Fitting a nanobody to a charged patch on a DUF922 protein

A surface crowded with charges is awkward to bind. Each charged group is already comfortable in water, so a binder that covers it must offer a suitable partner in return. This site, on a DUF922 domain-containing protein from Novosphingobium, posed that problem across an acidic loop, a beta strand and a helical face of mixed charge.

The target sequence: MAGRAALPPEQDDRVTFVYYDVAGRDAEAIRAAMDRLRPIDPADGQPYDALTSWRIDWRWDGNGRGQCDLGTTRVIFSATITFPRLDPAGVPPTVLAEWNRFVRGLREHELQHVRHAMERLPEIDRAVRTATCETANARGEAVLERIRARDRAFDAETRHGLASGVRFPG

The starting nanobody: QVQLQESGGGLVQPGGSLRLSCIASGRTISTYDMGWFRQVPGKERTFVSGIRGSGDSAYYVNSVKGRFTISRDRAKNTVYLQMNSLKPEDTAVYYCAAFLGSRVPAYWGQGTQVTVSS

Computed backbone of the complex, before any changes:
């Protein structure tokens, strides 16, 4: 228990990387492979070079008399980052250097989605624990909506980041 | 927990219309991103339409743009899919989904069959 809250998201076992494999001997071939294989966001139906999915839920137990026991609240979090992986075989050094710069920036942008959600899990916990049985879900949902709103704002910023520097080739 | 129930499917001729409903119980879904997906036998579910929990921005797969409209009624805890100018390729089981977080459906309905036959 102790110390887990200090781990960065890339070392948290609730965060999983899932890779799609791309290959190519030049930037154009690699870009074409990415365009063919990259994930579709299930919320808007559009393709992206990387995709962070996360969910937050909360639960509590009953008190044995059919009433809620908010003191038993537990917040459940998971995230999946779908991310490109390049086979380096036969890739010219300059293209590989460009790829490595791109994925470094892309990885940091995706991990920031996870950080924004993870840092507010205690706020959900407090909101639910300090509510009544009738208001607990509404209190948790209010925090969750603020997390989703920040995530959507960062998605807009992320697209600008991709347009201004986190792009391949580019 | 959230339970979702679709209704409004059926058999319709090409060019016809249907309105699908997705009623939620257990928790209010007024702030959730919601989506409609469809599945034909032997294939995976595919995105049809989505609606944001705030601002009600709507999204559509290209093949349904201009024909389908997603909407919600927050007071009734319900999401709708108005399906106009239906085509045989729209034949599928239609599923409603709710997103608890970002980009991952957390709850699914049981589905409602839409059949468009000439």
């Amino acid at each position: 228990m102790a110390g887990r809250a200090a781990l960065p998201p890339e070392q948290d076992d609730r965060v999983t990387f899932v890779y799609y494999d791309v290959a190519g001997r030049d930037a154009e071939a690699i870009r074409a492979a990415m365009d063919r294989l990259r994930p579709i966001d299930p919320a808007d139906g559009q393709p992206y070079d990387a995709l962070t999915s996360w969910r937050i839920d909360w639960r509590w137990d009953g008190n044995g008399r059919g009433q809620c026991d908010l003191g038993t609240t537990r917040v459940i979090f998971s995230a999946t980052i779908t991310f490109p992986r390049l086979d380096p075989a036969g890739v010219p050094p300059t293209v590989l250097a460009e790829w490595n710069r791109f994925v470094r920036g892309l990885r940091e942008h995706e991990l920031q989605h996870v950080r924004h959600a993870m840092e507010r899990l205690p706020e959900i916990d407090r909101a639910v624990r300090t509510a009544t049985c009738e208001t607990a879900n509404a209190r948790g949902e209010a925090v969750l909506e603020r997390i989703r709103a920040r995530d959507r704002a960062f998605d807009a910023e992320t697209r600008h980041g991709l347009a201004s520097g986190v792009r391949f080739p580019g | 927990q959230v339970q979702l129930q679709e209704s409004g499917g059926g058999l319709v001729q090409p060019g016809g219309s249907l309105r699908l409903s997705c009623i939620a119980s257990g928790r209010t879904i007024s702030t959730y991103d919601m989506g409609w997906f469809r599945q034909v036998p032997g294939k995976e579910r595919t995105f049809v339409s989505g609606i944001r929990g705030s601002g009600d921005s709507a999204y559509y797969v290209n093949s349904v743009k201009g024909r389908f409209t997603i909407s919600r009624d927050r007071a009734k805890n319900t999401v709708y899919l108005q399906m106009n100018s239906l085509k045989p390729e729209d034949t599928a089981v239609y599923y409603c989904a709710a997103f608890l977080g970002s980009r991952v459906p957390a709850y699914w309905g049981q589905g409602t069959q839409v059949t468009v036959s000439s």

Residues are numbered sequentially along each chain, without an antibody numbering scheme. All structures and outcomes here were computed, and none was measured. Mutations were always in the binder, and each trial built on the best design so far.

1. A58T+F99L changed Ala58, a CDR2 residue with no lasting hold on the target, and Phe99 in CDR3, which rested against the target's Pro42 and Ala43. With both in place, the binder appeared in prediction to outbind the starting design, and they were kept. Leu99 covered the same spot, suggesting that an aromatic ring was unnecessary, while Thr58 made no regular contact. The binder's Arg103 gained contact with target Pro42, and its Leu100 lost target Asp57 and Arg148. These shifts did not clearly explain the gain.

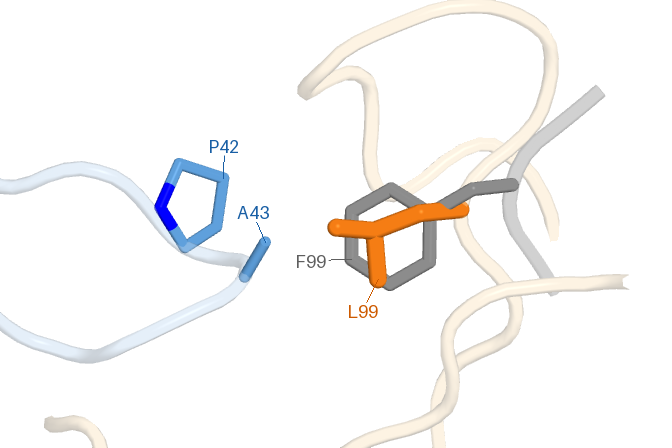
F99L beside target Pro42 and Ala43, with the old side chain gray, the new one orange and target residues blue. The close-ups each come from a single predicted structure, whose polar contacts are dashed; the description keeps to bonds found in a majority of the models.

2. R27N+S102L replaced CDR1's Arg27, salt-bridged to target Glu141, and CDR3's Ser102, which hydrogen-bonded to target Asp151 and paired backbones with Trp54. Predicted binding was severely impaired, and the variant was dropped. It could not be placed reliably on the target. Losing a charge pair could have been responsible, as could putting a greasy leucine beside a carboxylate.

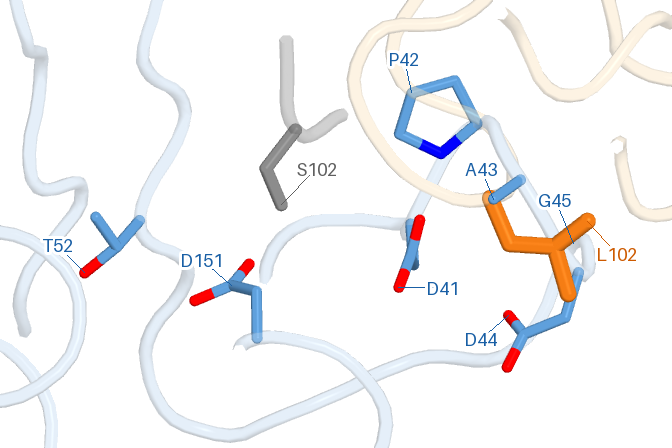
S102L, overlaid on the earlier design's pose, with target Asp41 to Gly45, Thr52 and Asp151.

3. L100D+V104L altered CDR3, where Leu100 lay against target Arg55 and Val104 against the strand from Ser53 to Arg55. The variant was predicted to bind far less strongly than the best design so far and was discarded. No dependable binding mode emerged. Leucine may have crowded the strand, or aspartate may have been too short to pair well with Arg55.

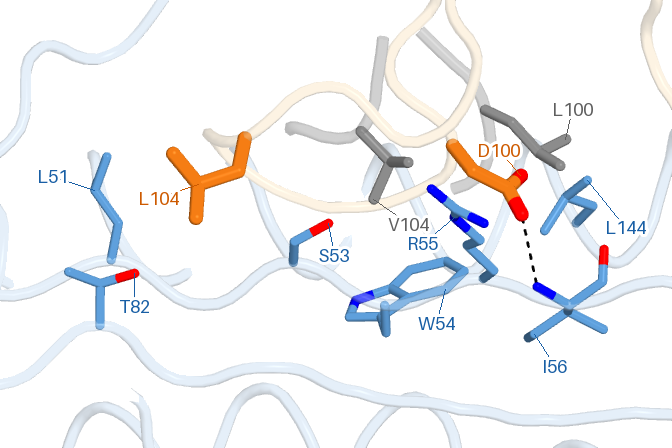
L100D+V104L with target Leu51, Ser53 to Ile56 and Leu144.

4. D33K+L100Y reversed the charge of CDR1's Asp33, the salt-bridge partner of target Arg152, and put a ring in place of Leu100, next to target Arg55. Carrying these, the binder was greatly impaired in modelled binding, and neither was retained. Its position on the target became uncertain. A lysine facing Arg152 would plausibly turn attraction into repulsion, though the tyrosine may also have contributed.

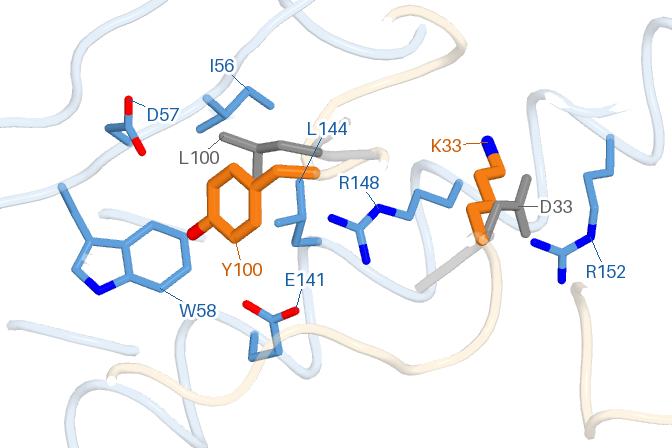
D33K+L100Y with target Asp57, Trp58, Glu141, Arg148 and Arg152.

5. R52L+R103L exchanged arginines for leucines. Arg52 in CDR2 leaned on target Arg152. Arg103 in CDR3 formed salt bridges with target Asp41, Asp151 and Asp155, touched Pro42 and Leu51, and hydrogen-bonded to the strand at Thr52 and Ser53. With the leucines installed, the binder was expected to be far inferior and was set aside. The prediction found no convincing arrangement, perhaps because leucine left the aspartate cluster without a positive partner.

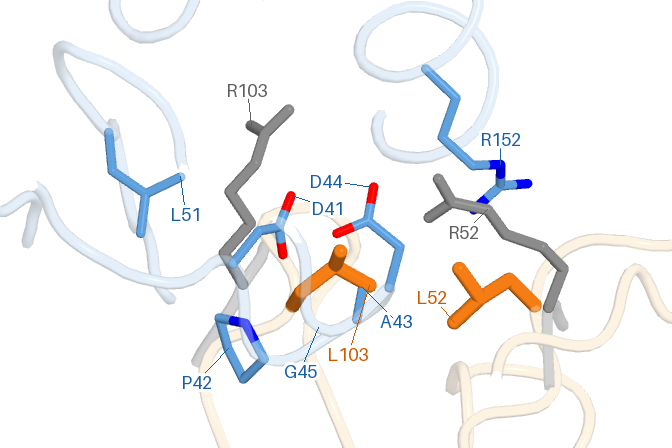
R52L+R103L, overlaid on the earlier design's pose, with target Asp41 to Gly45, Leu51 and Arg152.

6. L100W+P105Y enlarged Leu100, against target Arg55, and Pro105, a CDR3 residue against target Pro42. The variant's predicted binding fell far short of the best design so far, and it went no further. Yet Trp100 reached target Arg55, Trp58, Glu141 and Leu144 and hydrogen-bonded to Ile56 and Asp57, while Tyr105 still met Pro42. Meanwhile, the binder's Leu99 lost Pro42 and Ala43, and its Arg103 lost a backbone hydrogen bond to Ser53. The bulky rings may have won their contacts by unseating the rest of CDR3.

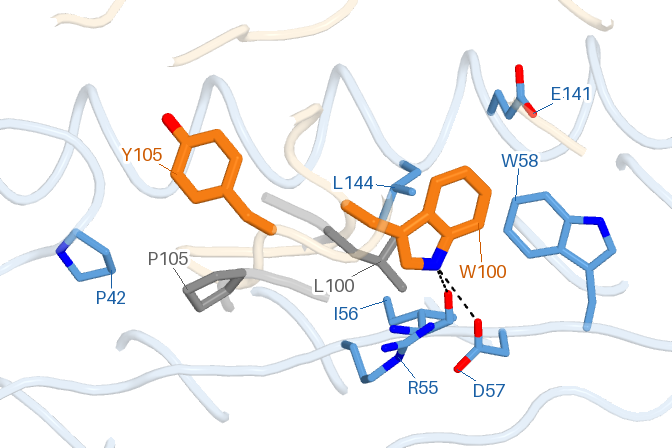
L100W+P105Y with target Pro42, Arg55 to Trp58, Glu141 and Leu144.

7. R103Y+V104I replaced Arg103, amid the target's aspartates, and lengthened Val104, along its strand. With this pair, the binder appeared in the model to underperform the best design so far by a wide margin, so both were rejected. No trustworthy complex resulted. Tyrosine can donate a hydrogen bond but has no positive charge, a likely handicap here, and the cost of isoleucine could not be separated out.

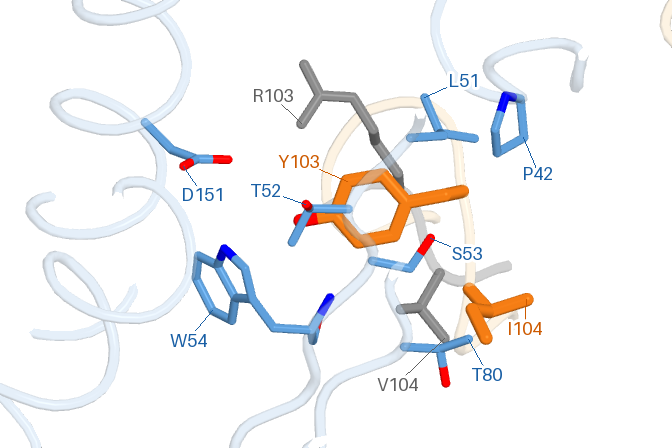
R103Y+V104I, overlaid on the earlier design's pose, with target Pro42, Leu51 to Trp54 and Asp151.

8. L100F+R103Y placed aromatic rings at Leu100, beside target Arg55, and at Arg103, the partner of target Asp41, Asp151 and Asp155. In computed binding, this variant was badly impaired and was abandoned. Its placement was again unresolved. Every removal of the charge at 103 had now gone the same way, pointing to a need for it, although another mutation was always present.

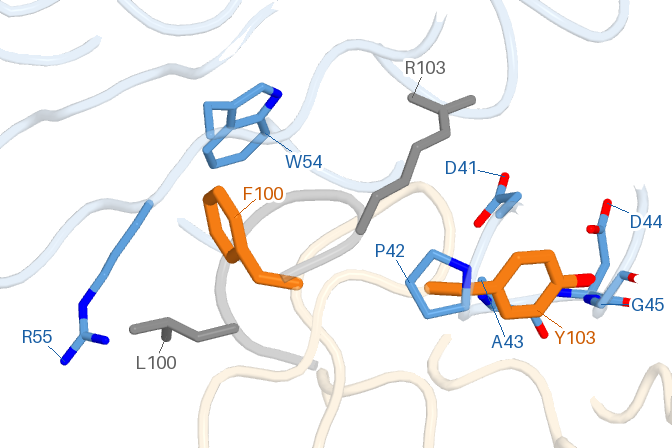
L100F+R103Y, overlaid on the earlier design's pose, with target Asp41 to Gly45, Trp54 and Arg55.

9. T31N+L100E changed CDR1's Thr31, hydrogen-bonded to target Arg148 through both backbone and side chain, and Leu100, resting on target Arg55. The variant was predicted to bind much more weakly than the best design so far and was not kept. Without a reliable structure, the cause stayed open. Glutamate seemed a reasonable neighbor for arginine, so asparagine disturbing the hold on Arg148 was one possibility.

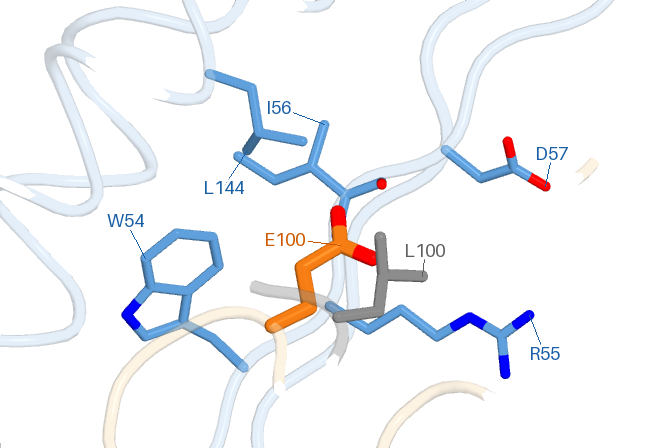
L100E with target Trp54 to Asp57 and Leu144.

10. S57I+V104S altered Ser57, a CDR2 residue without persistent target contact, and Val104, which lay along target Ser53, Trp54 and Arg55. Carrying these, the binder was improved in predicted binding, and it became the best design so far. Ile57 stayed out of the interface, Ser104 only grazed the strand, and the binder's Arg103 lost its hydrogen bonds to target Thr52 and Ser53. The contacts did not account for the gain, though a smaller residue at 104 may have eased a tight fit.

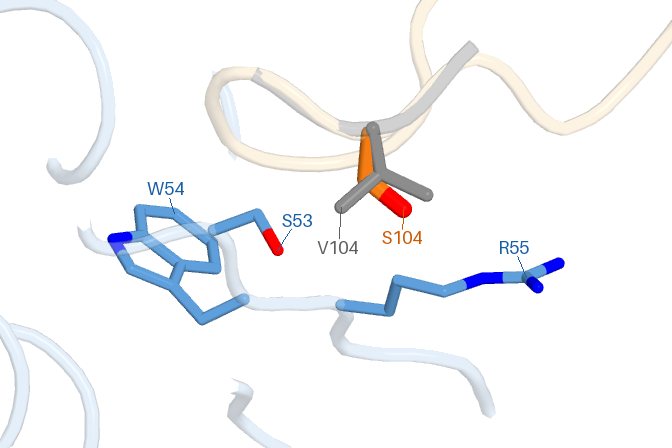
V104S with target Ser53, Trp54 and Arg55.

11. Y32W+R103K enlarged CDR1's Tyr32, which just brushed target Glu141 and Arg148, and changed the positive group at Arg103, among the target's aspartates. With these installed, the binder was expected to be much poorer, and it was dropped. Trp32 remained peripheral. Lys103 kept the salt bridges to Asp41 and Asp155 but missed Asp151. Arginine's broad guanidinium group may suit this pocket better than lysine's compact amine, though the tryptophan could share the blame.

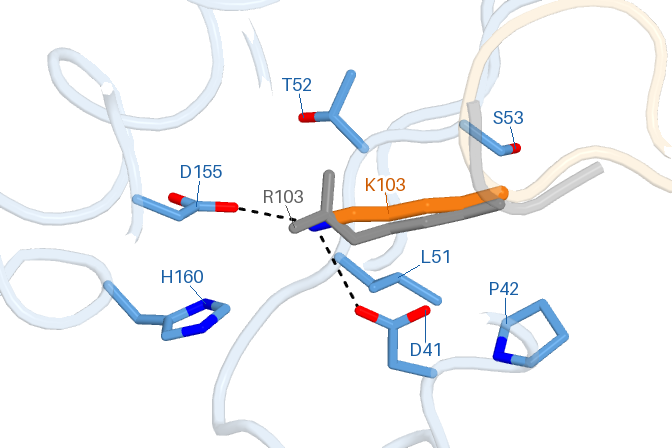
R103K with target Asp41, Pro42, Leu51 to Ser53 and Asp155.

12. T31N+P105L replaced Thr31, whose backbone hydrogen-bonded to target Arg148, and Pro105, nestled against target Pro42. Modelled binding lagged far behind the best design so far, and both were discarded. The complex was too uncertain to interpret. T31N had now featured in two large setbacks, but so had replacing Pro105, whose rigid ring may help shape CDR3.

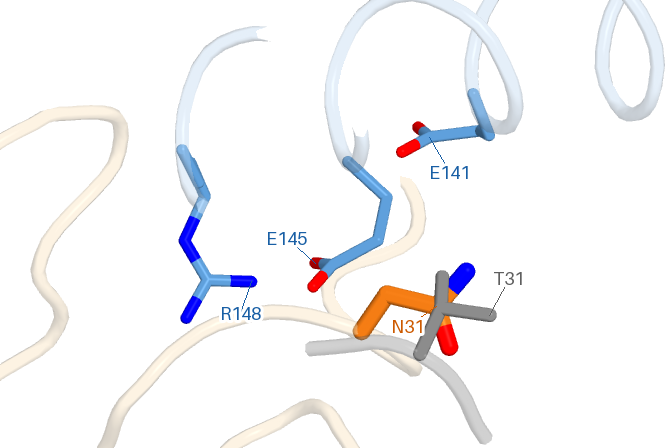
T31N with target Glu141, Glu145 and Arg148.

13. L100M+S104T changed Leu100, against target Arg55, and added a methyl group to Ser104, which skimmed the target strand. With this pair, the binder appeared in prediction to bind far worse than the best design so far, and it was set aside. Met100 left Arg55 and made only glancing contact with target Leu144 and Arg148, while Thr104 hydrogen-bonded to the backbone of target Trp54. That bond may not have repaid the lost hold on Arg55 or the return of a branched side chain at 104.

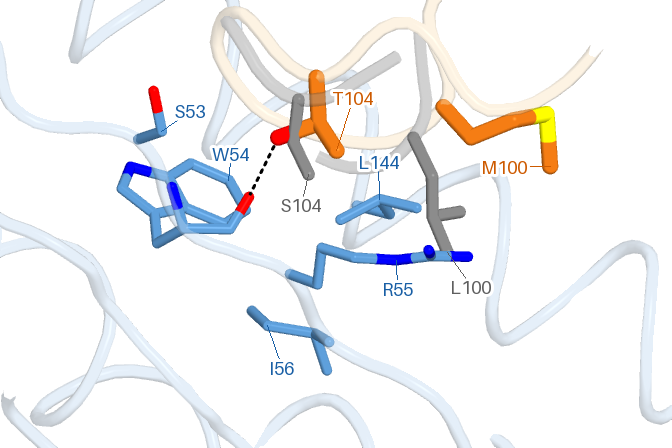
L100M+S104T with target Ser53 to Ile56 and Leu144.

14. L100E+S102N changed Leu100, against target Arg55, and Ser102, which bonded to target Asp151 and the Trp54 backbone. Predicted binding was improved, and both were carried forward. Glu100 formed a salt bridge with Arg55. Asn102 preserved the serine's bonds and added side-chain hydrogen bonds to the backbone of target Thr52 and Trp54. The binder's Arg103 regained Thr52 but gave up its salt bridge to Asp151, and its Arg27 lost target Asn137. Matching a charge and satisfying the strand's backbone probably outweighed those losses. L100E had fared badly in trial 9, so its partner mutation or the intervening changes evidently mattered.

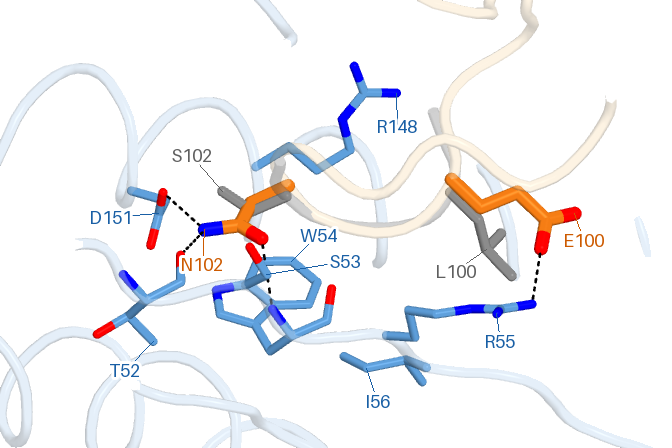
L100E+S102N with target Thr52 to Ile56, Arg148 and Asp151.

15. Y32F+D56N removed the hydroxyl from Tyr32 and the charge from CDR2's Asp56, neither then in regular contact with the target. The variant was predicted to bind less strongly than the best design so far and was not adopted. Phe32 lightly brushed target Arg148 and Asn56 stayed clear, leaving no obvious explanation in the contacts.

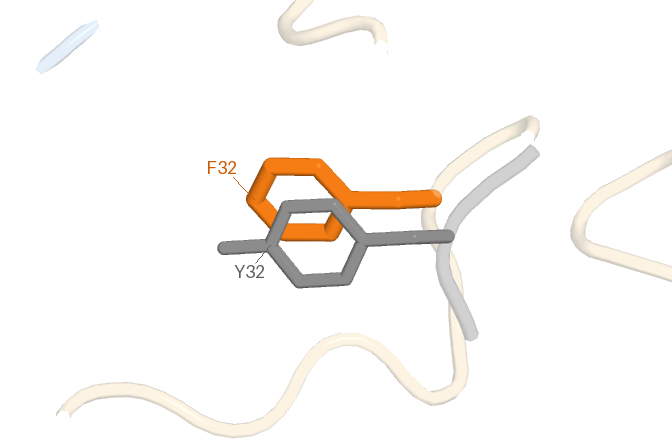
Y32F, with no target residue near enough to be drawn.

16. S30G+Y32F trimmed Ser30 and Tyr32 in CDR1, both without a consistent target partner. Carrying these, the binder was impaired in computed binding, and they were dropped. Gly30 stayed out of contact, Phe32 again grazed target Arg148, and the binder's Glu100 settled against target Arg55. The mutation shared with the previous trial hinted that the tyrosine hydroxyl mattered indirectly, but Y32F was never tried alone.

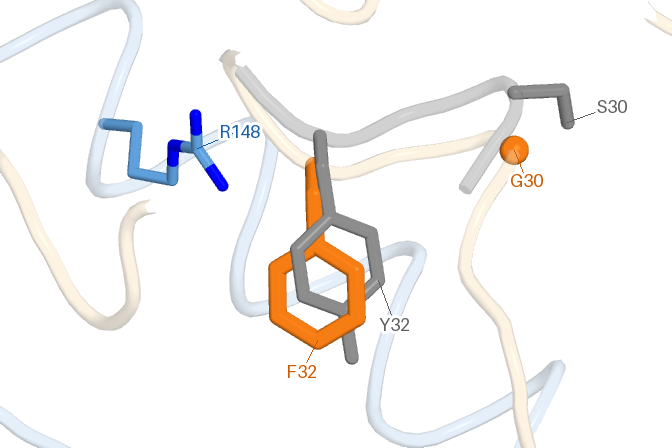
S30G+Y32F with target Arg148.

17. G50K+Y59S changed CDR2 at Gly50, which just reached target Ala43, and Tyr59, which lay against target Asp44. With these installed, the binder was expected to be far inferior and was rejected. No credible docked structure emerged. Lysine may have found no room where glycine had been, despite the acidic loop nearby, and serine would have surrendered the ring's contact.

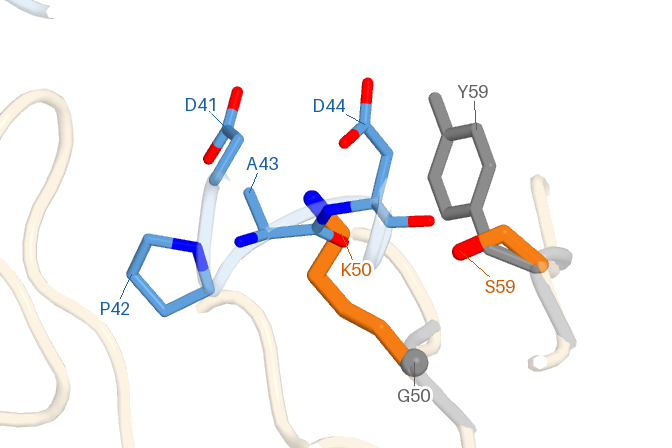
G50K+Y59S, overlaid on the earlier design's pose, with target Asp41 to Asp44.

The best design overall came from trial 14 and carried S57I+A58T+F99L+L100E+S102N+V104S. It was predicted to bind far better than the start, with a confidently modelled interface.

Its sequence: QVQLQESGGGLVQPGGSLRLSCIASGRTISTYDMGWFRQVPGKERTFVSGIRGSGDITYYVNSVKGRFTISRDRAKNTVYLQMNSLKPEDTAVYYCAALEGNRSPAYWGQGTQVTVSS

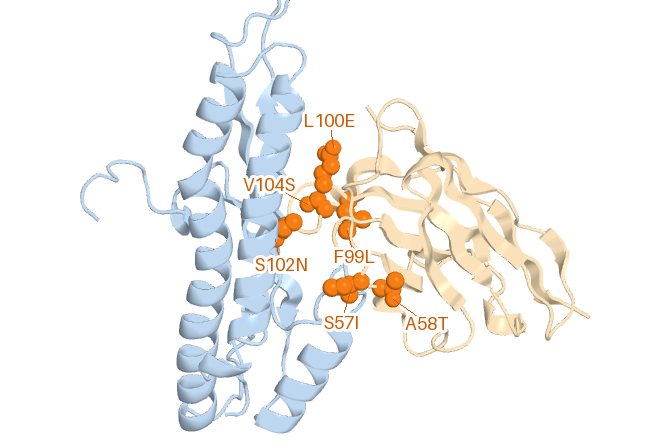
The final complex, with the target pale blue, the binder pale orange and side chains that differ from the start as orange spheres.

For this target, the predictions favored a CDR3 that met each charge and backbone group with a fitting partner. That meant arginine at binder position 103 for target Asp41 and Asp155, glutamate at 100 for Arg55, and asparagine at 102 for Asp151 and the strand backbone, with a small serine at 104. The binder's Phe37, Phe47, Tyr59, Leu99 and Pro105 supplied hydrophobic and aromatic cover for the target loop from Pro42 to Gly45. On the helical face, binder Asp33 paired with Arg148 and Arg152, and binder Ser54 hydrogen-bonded to Glu145.

The predictions disfavored replacing Arg103, even with lysine, along with rings at 100, leucine at 102, larger residues at 104 and a positive charge at 33. Variants that altered Thr31, Tyr32 or Pro105, or Gly50 together with Tyr59, also fell behind. Because mutations always came in pairs, each preference remains an inference, but fit and polar complementarity seemed to count for more than added bulk.